The target was a DNA-binding response regulator of the OmpR family from Actinomycetes, possibly a single domain of it.

Target sequence: MRALLRRHDDGPPTLDLGERWLDVAGRRVVGGAEGPVELSGRECQLLHLFASHPRHVLTRDELRRRVFEDADSPGAVDTYVYYLRRKLGRGVVRTVRGLGYQMGSA

Starting antibody Fv, numbered sequentially along each chain: VH: QVQLVETGGGLVQPGGSLRLSCEASEITFSDYFMTWVRQAPGKGLEWVSLIGPDGNTYLSDSLKGRFTVSRDNSKNTMNLEMNSLRAGDTAVYYCARVTIQDDYYIDVWGQGTTVTVSS VL: AIQLTQSPSSLSASVGDRVTITCQATHDTGYEVNWYQQKPGKAPKLLIYDASRLHTGVPSRFSGSGFGTTFTFTISSLQPEDIATYFCHQYDPPPSIFGPGTKVEIK

Structure prediction before any mutation:
């Protein structure tokens, strides 16, 4: 009955970002000194993917395929990383030059 | 050759309004963040606003409520609407392109357009 | 919010001299400081990005270094065309901010 055990621990699903955590269902980062930080759907999907693979370098192509659509601009990955950094601090995601990005500290 | 050209500057009385435009040539405007930076006579550079490819905007706190930035990617233009102008808004206003892929920097600047707020 | 200071506010040097300008931030910026040159009557021009990386076409006499809160910009051998004001710039996180500038003149 793994589903029942998960329902008994009914807090919103969260991922540890270090000093804060991601509330995926609520599309926000909580636990920071300035209160909850609201994320767009794409921002939340992007951060969720990083937090789920914290030791992996995720290439721009991989991030594009998993989070963005062909109709999105070619630079959408870089754009949404910028938005996350503006909302959460520059250290939330680490740039790996010429390749892509990796989860940082939030 | 990438060029940015600002227009719409001029002399205006305090409390007045102006609309600045920035037109880009020879680039895919829709791929870039764009910024407005101003410089008062004899002073340093002051950031005004940033606008993302998808239209998300950021504005200097002191200018909120008076200035609005927008863009039209189909025309390769960015605009700055300036209302309730004050003497402290007198400056050269530059539009500029921001590179964000691996690095963050302002790499292409326009020539600037001058706004003078004087009675 | 991050504040930037620059030292010195102005300097005068001879052609061929080594010139050093320092930028200080109130908060850790990592490598996220750029350097711009503004010649009189002209728009600014990027020289150095991410503390130490030379922008395309910039002469090699220009260099930068630093991490965290302290950044240094150097002209190894000052040329007459280097008369300008030099600005450090921190672009992220918001607000984006420029240092007050350092005016460089020839003796």
């Amino acid at each position: 009955m793994r589903a029942l055990l998960r329902r008994h621990d009914d807090g919103p699903p969260t991922l540890d970002l270090g000093e804060r955590w991601l509330d995926v269902a609520g599309r926000r980062v909580v636990g920071g000194a300035e209160g909850p930080v609201e994320l767009s759907g794409r921002e939340c999907q992007l951060l969720h993917l990083f937090a789920s693979h914290p030791r992996h370098v995720l290439t721009r192509d991989e991030l594009r395929r998993r989070v963005f659509e062909d109709a999105d601009s070619p630079g959408a990955v870089d754009t949404y990383v910028y938005y996350l950094r503006r909302k959460l601090g520059r250290g939330v995601v680490r740039t790996v030059r010429g390749l892509g990005y990796q989860m940082g500290s939030a | 050759q990438v060029q940015l050209v600002e227009t719409g500057g001029g002399l205006v009385q305090p409390g007045g309004s102006l609309r600045l435009s920035c037109e880009a040539s020879e680039i895919t405007f829709s791929d870039y963040f764009m910024t407005w930076v101003r410089q008062a006579p004899g002073k340093g550079l002051e950031w005004v606003s940033l606008i993302g490819p998808d239209g998300n905007t950021y504005l200097s706190d002191s200018l909120k409520g008076r200035f609005t930035v927008s863009r039209d990617n189909s025309k390769n233009t960015m605009n700055l609407e300036m209302n309730s102008l004050r003497a402290g808004d007198t400056a050269v206003y530059y539009c500029a392109r921001v590179t964000i892929q691996d690095d963050y920097y302002i790499d292409v600047w326009g020539q600037g357009t001058t706004v003078t707020v004087s009675s | 919010a991050i504040q930037l200071t620059q030292s010195p506010s102005s300097l005068s040097a001879s052609v061929g001299d080594r010139v050093t300008i320092t930028c200080q931030a109130t908060h850790d910026t990592g490598y996220e400081v750029n350097w711009y040159q503004q010649k009189p009557g002209k728009a600014p021009k990027l020289l150095i990005y991410d503390a130490s990386r030379l922008h395309t076409g910039v002469p090699s006499r220009f260099s930068g270094s630093g991490f965290g809160t302290t950044f240094t910009f150097t002209i190894s051998s000052l040329q007459p065309e280097d008369i300008a004001t030099y600005f450090c710039h921190q672009y992220d996180p918001p607000p984006s901010i420029f240092g007050p500038g350092t005016k460089v003149e020839i003796k």

All structures and effects described here were computed, and none was confirmed by experiment.

The first mutant, heavy-chain Phe33Tyr, was in summary a large setback for predicted binding. In CDR-H1, the phenylalanine had rested against target Thr79, Tyr82 and Tyr83, whereas with tyrosine no reliable complex could be modelled. The site may have lacked room or a polar partner for the added hydroxyl.

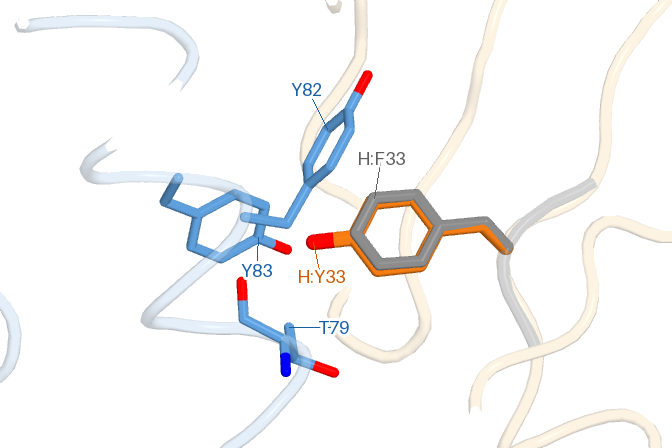
Heavy-chain Phe33Tyr overlaid on the earlier pose beside target Thr79, Tyr82 and Tyr83, with the old side chain gray, the new one orange and target residues blue. Dashes in these pictures mark polar contacts in a single prediction; the discussion ignores those that don't recur across predictions.

Heavy-chain Gln101Lys, in CDR-H3, was examined next and enhanced predicted binding. Lysine preserved the backbone hydrogen bonds to target Arg60 and Tyr101 and the contact with Asp78, while adding packing against Arg60. Its long, flexible chain and a positive charge near the acidic Asp78 may both have helped. This mutant became the best design so far.

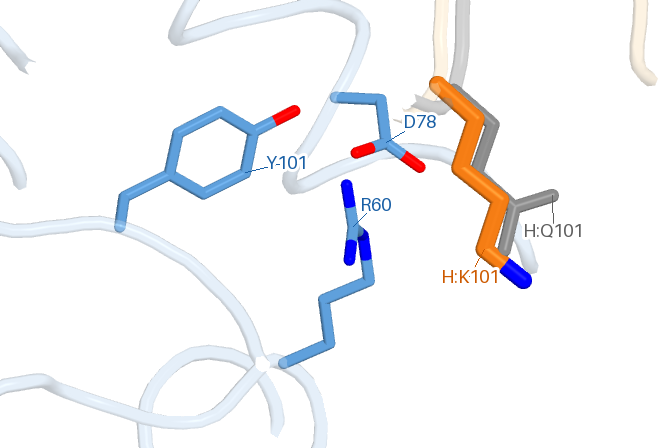
Heavy-chain Gln101Lys with target Arg60, Asp78 and Tyr101.

The light-chain Tyr31Trp/Pro94Met mutant was predicted to bind worse than the best design so far. Tryptophan in CDR-L1 lost the tyrosine's glancing contact with target Arg90, and methionine in CDR-L3 lay against target Arg86 as proline had. The larger side chains thus gained no new partner, although the loss could not be assigned to either.

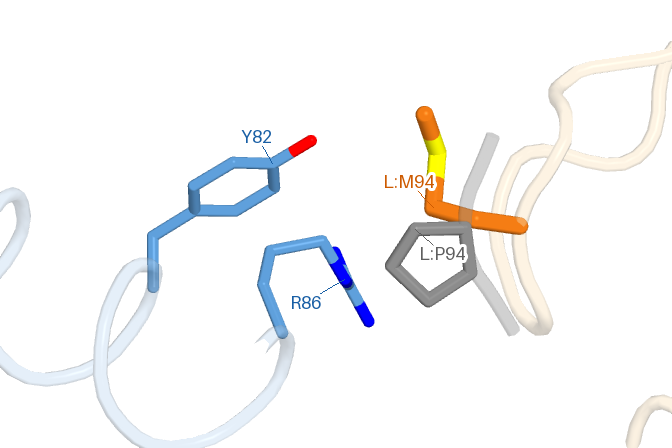
Light-chain Pro94Met with target Tyr82 and Arg86.

For heavy-chain Asp102Tyr/light-chain Tyr31Arg, the computed verdict was destabilization of binding. The CDR-H3 aspartate had formed a salt bridge with target Arg60, contacted Arg97 and hydrogen-bonded to the Gly98 backbone. Tyrosine instead lay against target Arg60, Thr95, Gly100 and Tyr101, with a backbone hydrogen bond to the last. Heavy-chain Lys101 lost both backbone hydrogen bonds and its contact with target Asp78, and the light-chain arginine found no lasting partner. The new packing probably failed to repay the lost polar network, though the replacements were not separated.

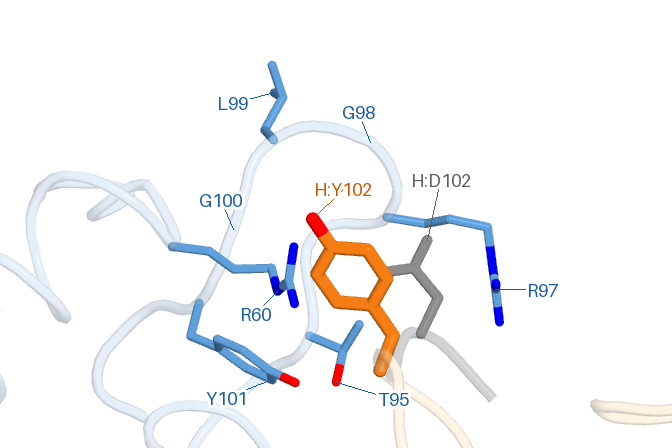
Heavy-chain Asp102Tyr with target Arg60, Thr95, Arg97, Gly98 and Tyr101.

Heavy-chain Lys101Asp, in short, gave far worse predicted binding. Lysine had engaged target Arg60, Asp78 and Tyr101, but aspartate yielded no dependable pose. A short acidic side chain near target Asp78 would plausibly have been repelled while also offering less surface for packing.

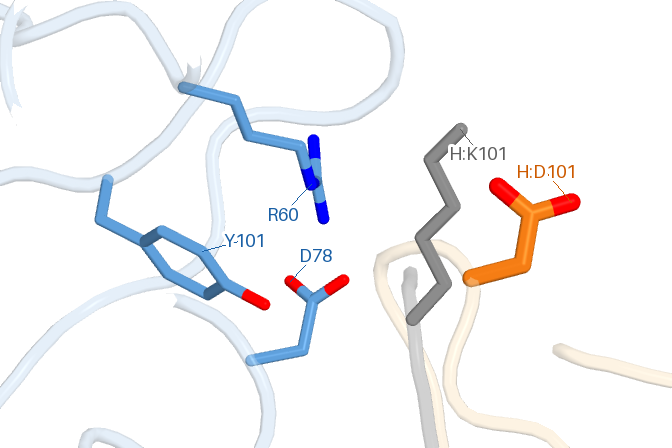
Heavy-chain Lys101Asp with target Arg60, Asp78 and Tyr101.

Heavy-chain Phe33Tyr/light-chain Tyr49Val amounted to a large predicted setback, with no trustworthy placement on the target. The light-chain tyrosine, a framework residue, had made no persistent target contact. Since Phe33Tyr had produced a similar result alone, disturbed packing at target Thr79, Tyr82 and Tyr83 was probably explanation enough.

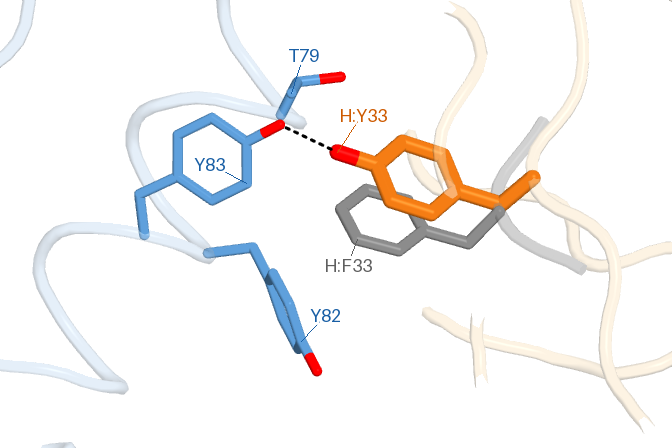
Heavy-chain Phe33Tyr with target Thr79, Tyr82 and Tyr83.

When heavy-chain Ile100Val/light-chain Tyr91Ile was examined, predicted binding was enhanced. In CDR-H3, isoleucine had touched target Asp78 and Tyr82, and the smaller valine retained only Asp78. Neither residue at light-chain position 91, in CDR-L3, engaged the target consistently. The contacts did not explain the gain, and both replacements were carried forward in the best design so far.

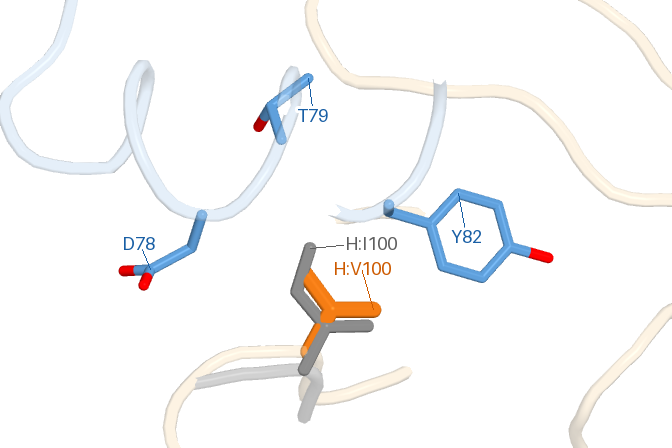
Heavy-chain Ile100Val with target Asp78, Thr79 and Tyr82.

The heavy-chain Phe33Glu mutant was predicted to bind far worse. The ring that had met target Thr79, Tyr82 and Tyr83 gave way to a carboxylate, and no credible complex emerged. As with tyrosine, a polar group seemed poorly suited to this largely aromatic patch.

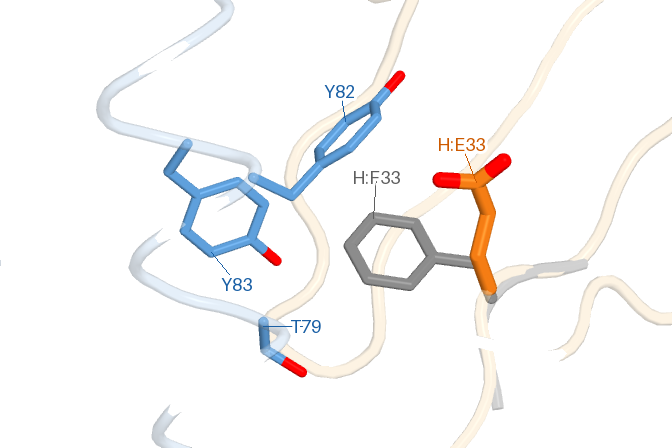
Heavy-chain Phe33Glu overlaid on the earlier pose beside target Thr79, Tyr82 and Tyr83.

Heavy-chain Asp31Asn/Asn56Tyr was judged neutral for predicted binding and was not retained. In CDR-H1, aspartate had grazed target Ser73 and Pro74, and asparagine grazed only Pro74. In CDR-H2, the new tyrosine met target Tyr83 as its predecessor had, while heavy-chain Tyr58 lost contact with that ring, suggesting that one aromatic contact had merely been traded for another.

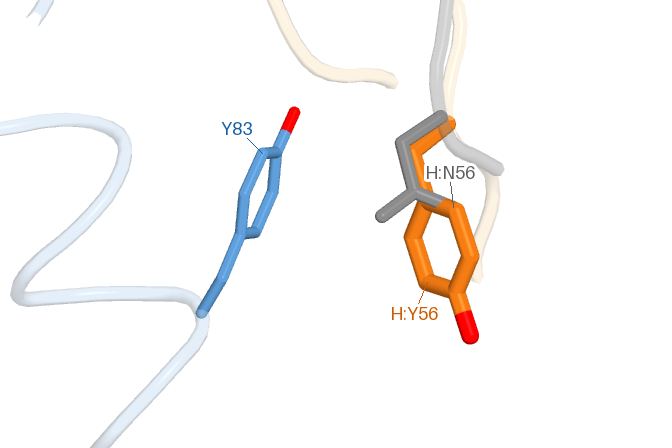
Heavy-chain Asn56Tyr with target Tyr83.

Put briefly, heavy-chain Asp102Glu/Asp103Lys was likely to bind far worse. Glutamate still touched target Arg97 but lost the salt bridge to Arg60 and the hydrogen bond to the Gly98 backbone. Lysine forfeited the salt bridge from heavy-chain position 103 to target Arg97, and heavy-chain Lys101 no longer packed against target Arg60. This basic surface appeared to favor precisely placed carboxylates, although the share of each replacement remained unknown.

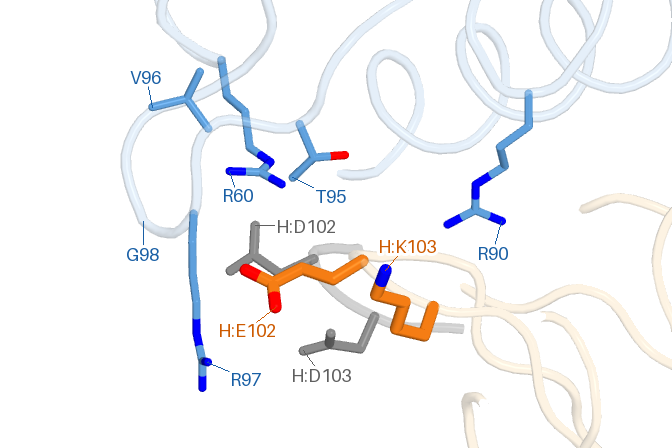
Heavy-chain Asp102Glu/Asp103Lys with target Arg60, Arg97 and Gly98.

Heavy-chain Tyr58Phe, in CDR-H2, was overall a neutral change in the prediction and was not adopted. Phenylalanine kept the contacts with target Tyr83 and Arg86 but lost that with Tyr82. The hydroxyl therefore seemed to contribute little.

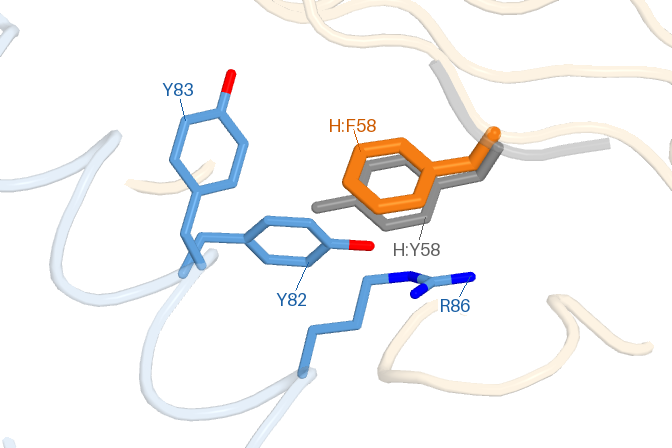
Heavy-chain Tyr58Phe with target Tyr82, Tyr83 and Arg86.

Heavy-chain Phe33Asn/Asp103Pro was then examined, and predicted binding was greatly diminished, leaving no reliable pose. The pair removed both the ring facing target Thr79, Tyr82 and Tyr83 and the carboxylate paired with target Arg97. Either loss might have sufficed, and proline may also have distorted CDR-H3.

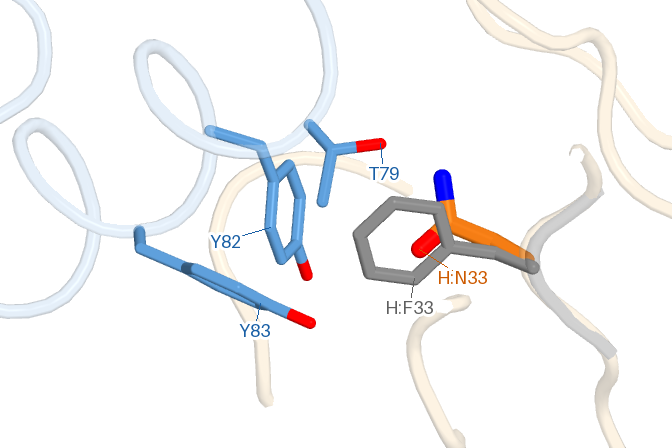
Heavy-chain Phe33Asn overlaid on the earlier pose beside target Thr79, Tyr82 and Tyr83.

The heavy-chain Gly52Pro/light-chain Asp50Asn mutant was predicted to bind better. Glycine in CDR-H2 had only brushed target Tyr83, whereas proline packed against it, and in CDR-L2 a salt bridge to target Arg97 dwindled to a marginal contact. Heavy-chain Asp102 gained contact with target Thr95, while heavy-chain Phe33 and Pro53 lost target Tyr83 and Thr79, respectively. Proline may have stiffened the loop and supplied a nonpolar face for the aromatic ring, but its effect was not isolated. Both replacements entered the best design so far.

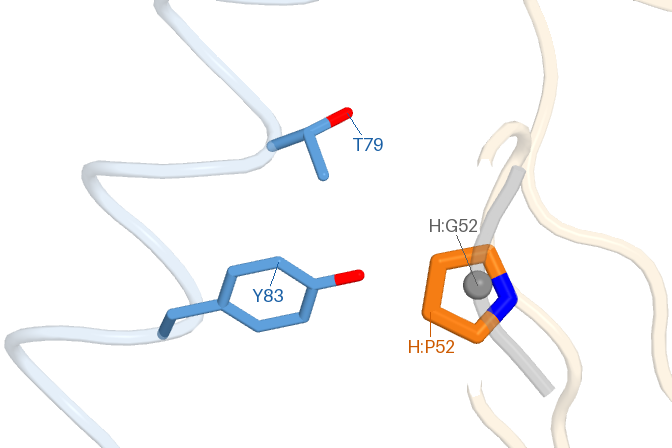
Heavy-chain Gly52Pro with target Thr79 and Tyr83.

Heavy-chain Lys101Arg/light-chain Asn50Asp was computed to destabilize binding. Arginine formed a salt bridge with target Asp78 and added packing and a backbone hydrogen bond to target Arg60, but brought its own positive charge close to that residue. The light-chain aspartate restored the salt bridge to target Arg97, while heavy-chain Tyr58 and Asp102 lost target Tyr83 and Thr95, respectively. Two added salt bridges thus did not ensure a gain, perhaps because repulsion and lost packing outweighed them.

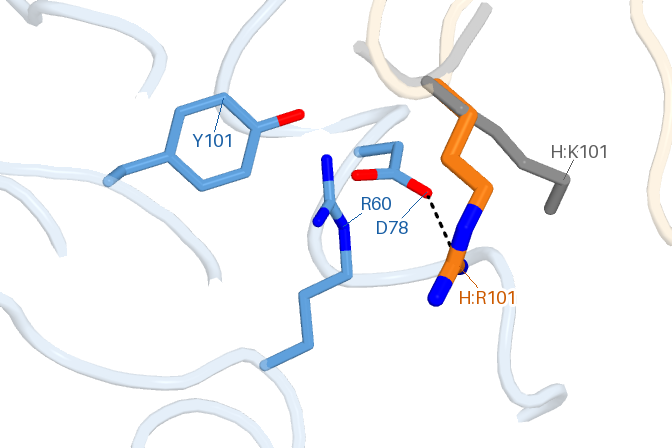
Heavy-chain Lys101Arg with target Arg60, Asp78 and Tyr101.

Heavy-chain Tyr58Phe/light-chain Val33Pro, in brief, likely left binding unchanged and was set aside. Phenylalanine retained the contacts with target Tyr82, Tyr83 and Arg86, again suggesting that the hydroxyl was dispensable. Light-chain position 33, in CDR-L1, had no regular target contact before or after. Nearby light-chain Gly30 gained a backbone hydrogen bond to target Arg90 and light-chain Tyr31 settled against it, without evident net benefit.

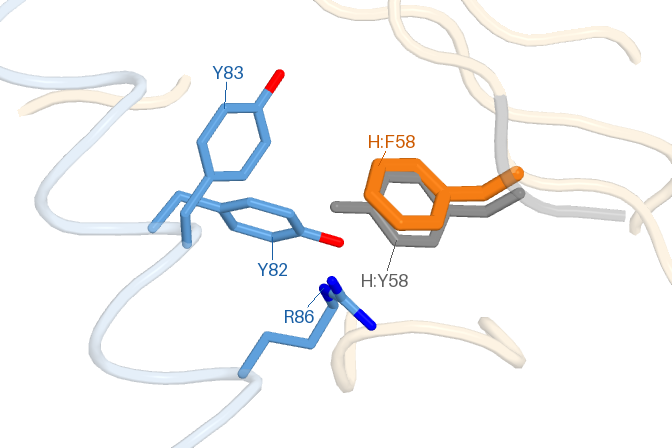
Heavy-chain Tyr58Phe with target Tyr82, Tyr83 and Arg86.

Heavy-chain Tyr104Phe, in CDR-H3, represented a predicted setback. The ring still lay against target Tyr82, but the hydrogen bond to target Arg85 disappeared. Heavy-chain Lys101 gained a backbone hydrogen bond to target Arg60 but lost Asp78, and heavy-chain Asp102 lost target Thr95. This hydroxyl, unlike that of heavy-chain Tyr58, had a polar partner and probably helped to position the loop.

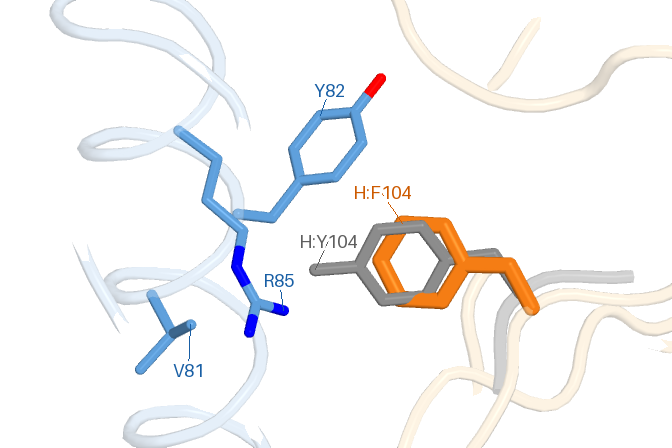
Heavy-chain Tyr104Phe with target Val81, Tyr82 and Arg85.

The best design overall carried heavy-chain Gly52Pro/Ile100Val/Gln101Lys and light-chain Asp50Asn/Tyr91Ile. It had a confidently modelled interface and was predicted to bind far better than the starting antibody.

Final sequence: VH: QVQLVETGGGLVQPGGSLRLSCEASEITFSDYFMTWVRQAPGKGLEWVSLIPPDGNTYLSDSLKGRFTVSRDNSKNTMNLEMNSLRAGDTAVYYCARVTVKDDYYIDVWGQGTTVTVSS VL: AIQLTQSPSSLSASVGDRVTITCQATHDTGYEVNWYQQKPGKAPKLLIYNASRLHTGVPSRFSGSGFGTTFTFTISSLQPEDIATYFCHQIDPPPSIFGPGTKVEIK

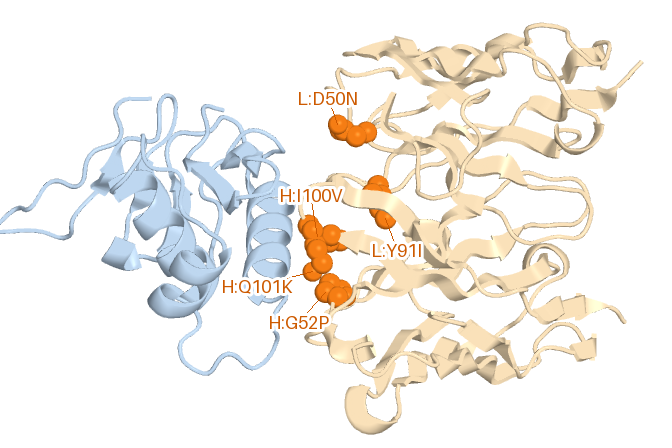
The whole final complex, with the target pale blue, the antibody pale orange and side chains that differ from the start shown as orange spheres.

Taken together, the predictions favored nonpolar rings against the target helix bearing Thr79, Tyr82 and Tyr83: phenylalanine at heavy-chain position 33, either tyrosine or phenylalanine at 58, and possibly proline at 52. At heavy-chain position 104 they favored tyrosine, whose hydroxyl reached target Arg85. CDR-H3 was best served by lysine at 101, beside target Asp78, and by aspartates at 102 and 103, paired with target Arg60 and Arg97. Light-chain Glu32 formed a further salt bridge, with target Arg90, but was never varied. The predictions argued against polar or charged replacements at heavy-chain position 33, aspartate at 101 and disruption of the acidic pair that followed it, and they gave no reason to add bulk or salt bridges at the expense of existing contacts.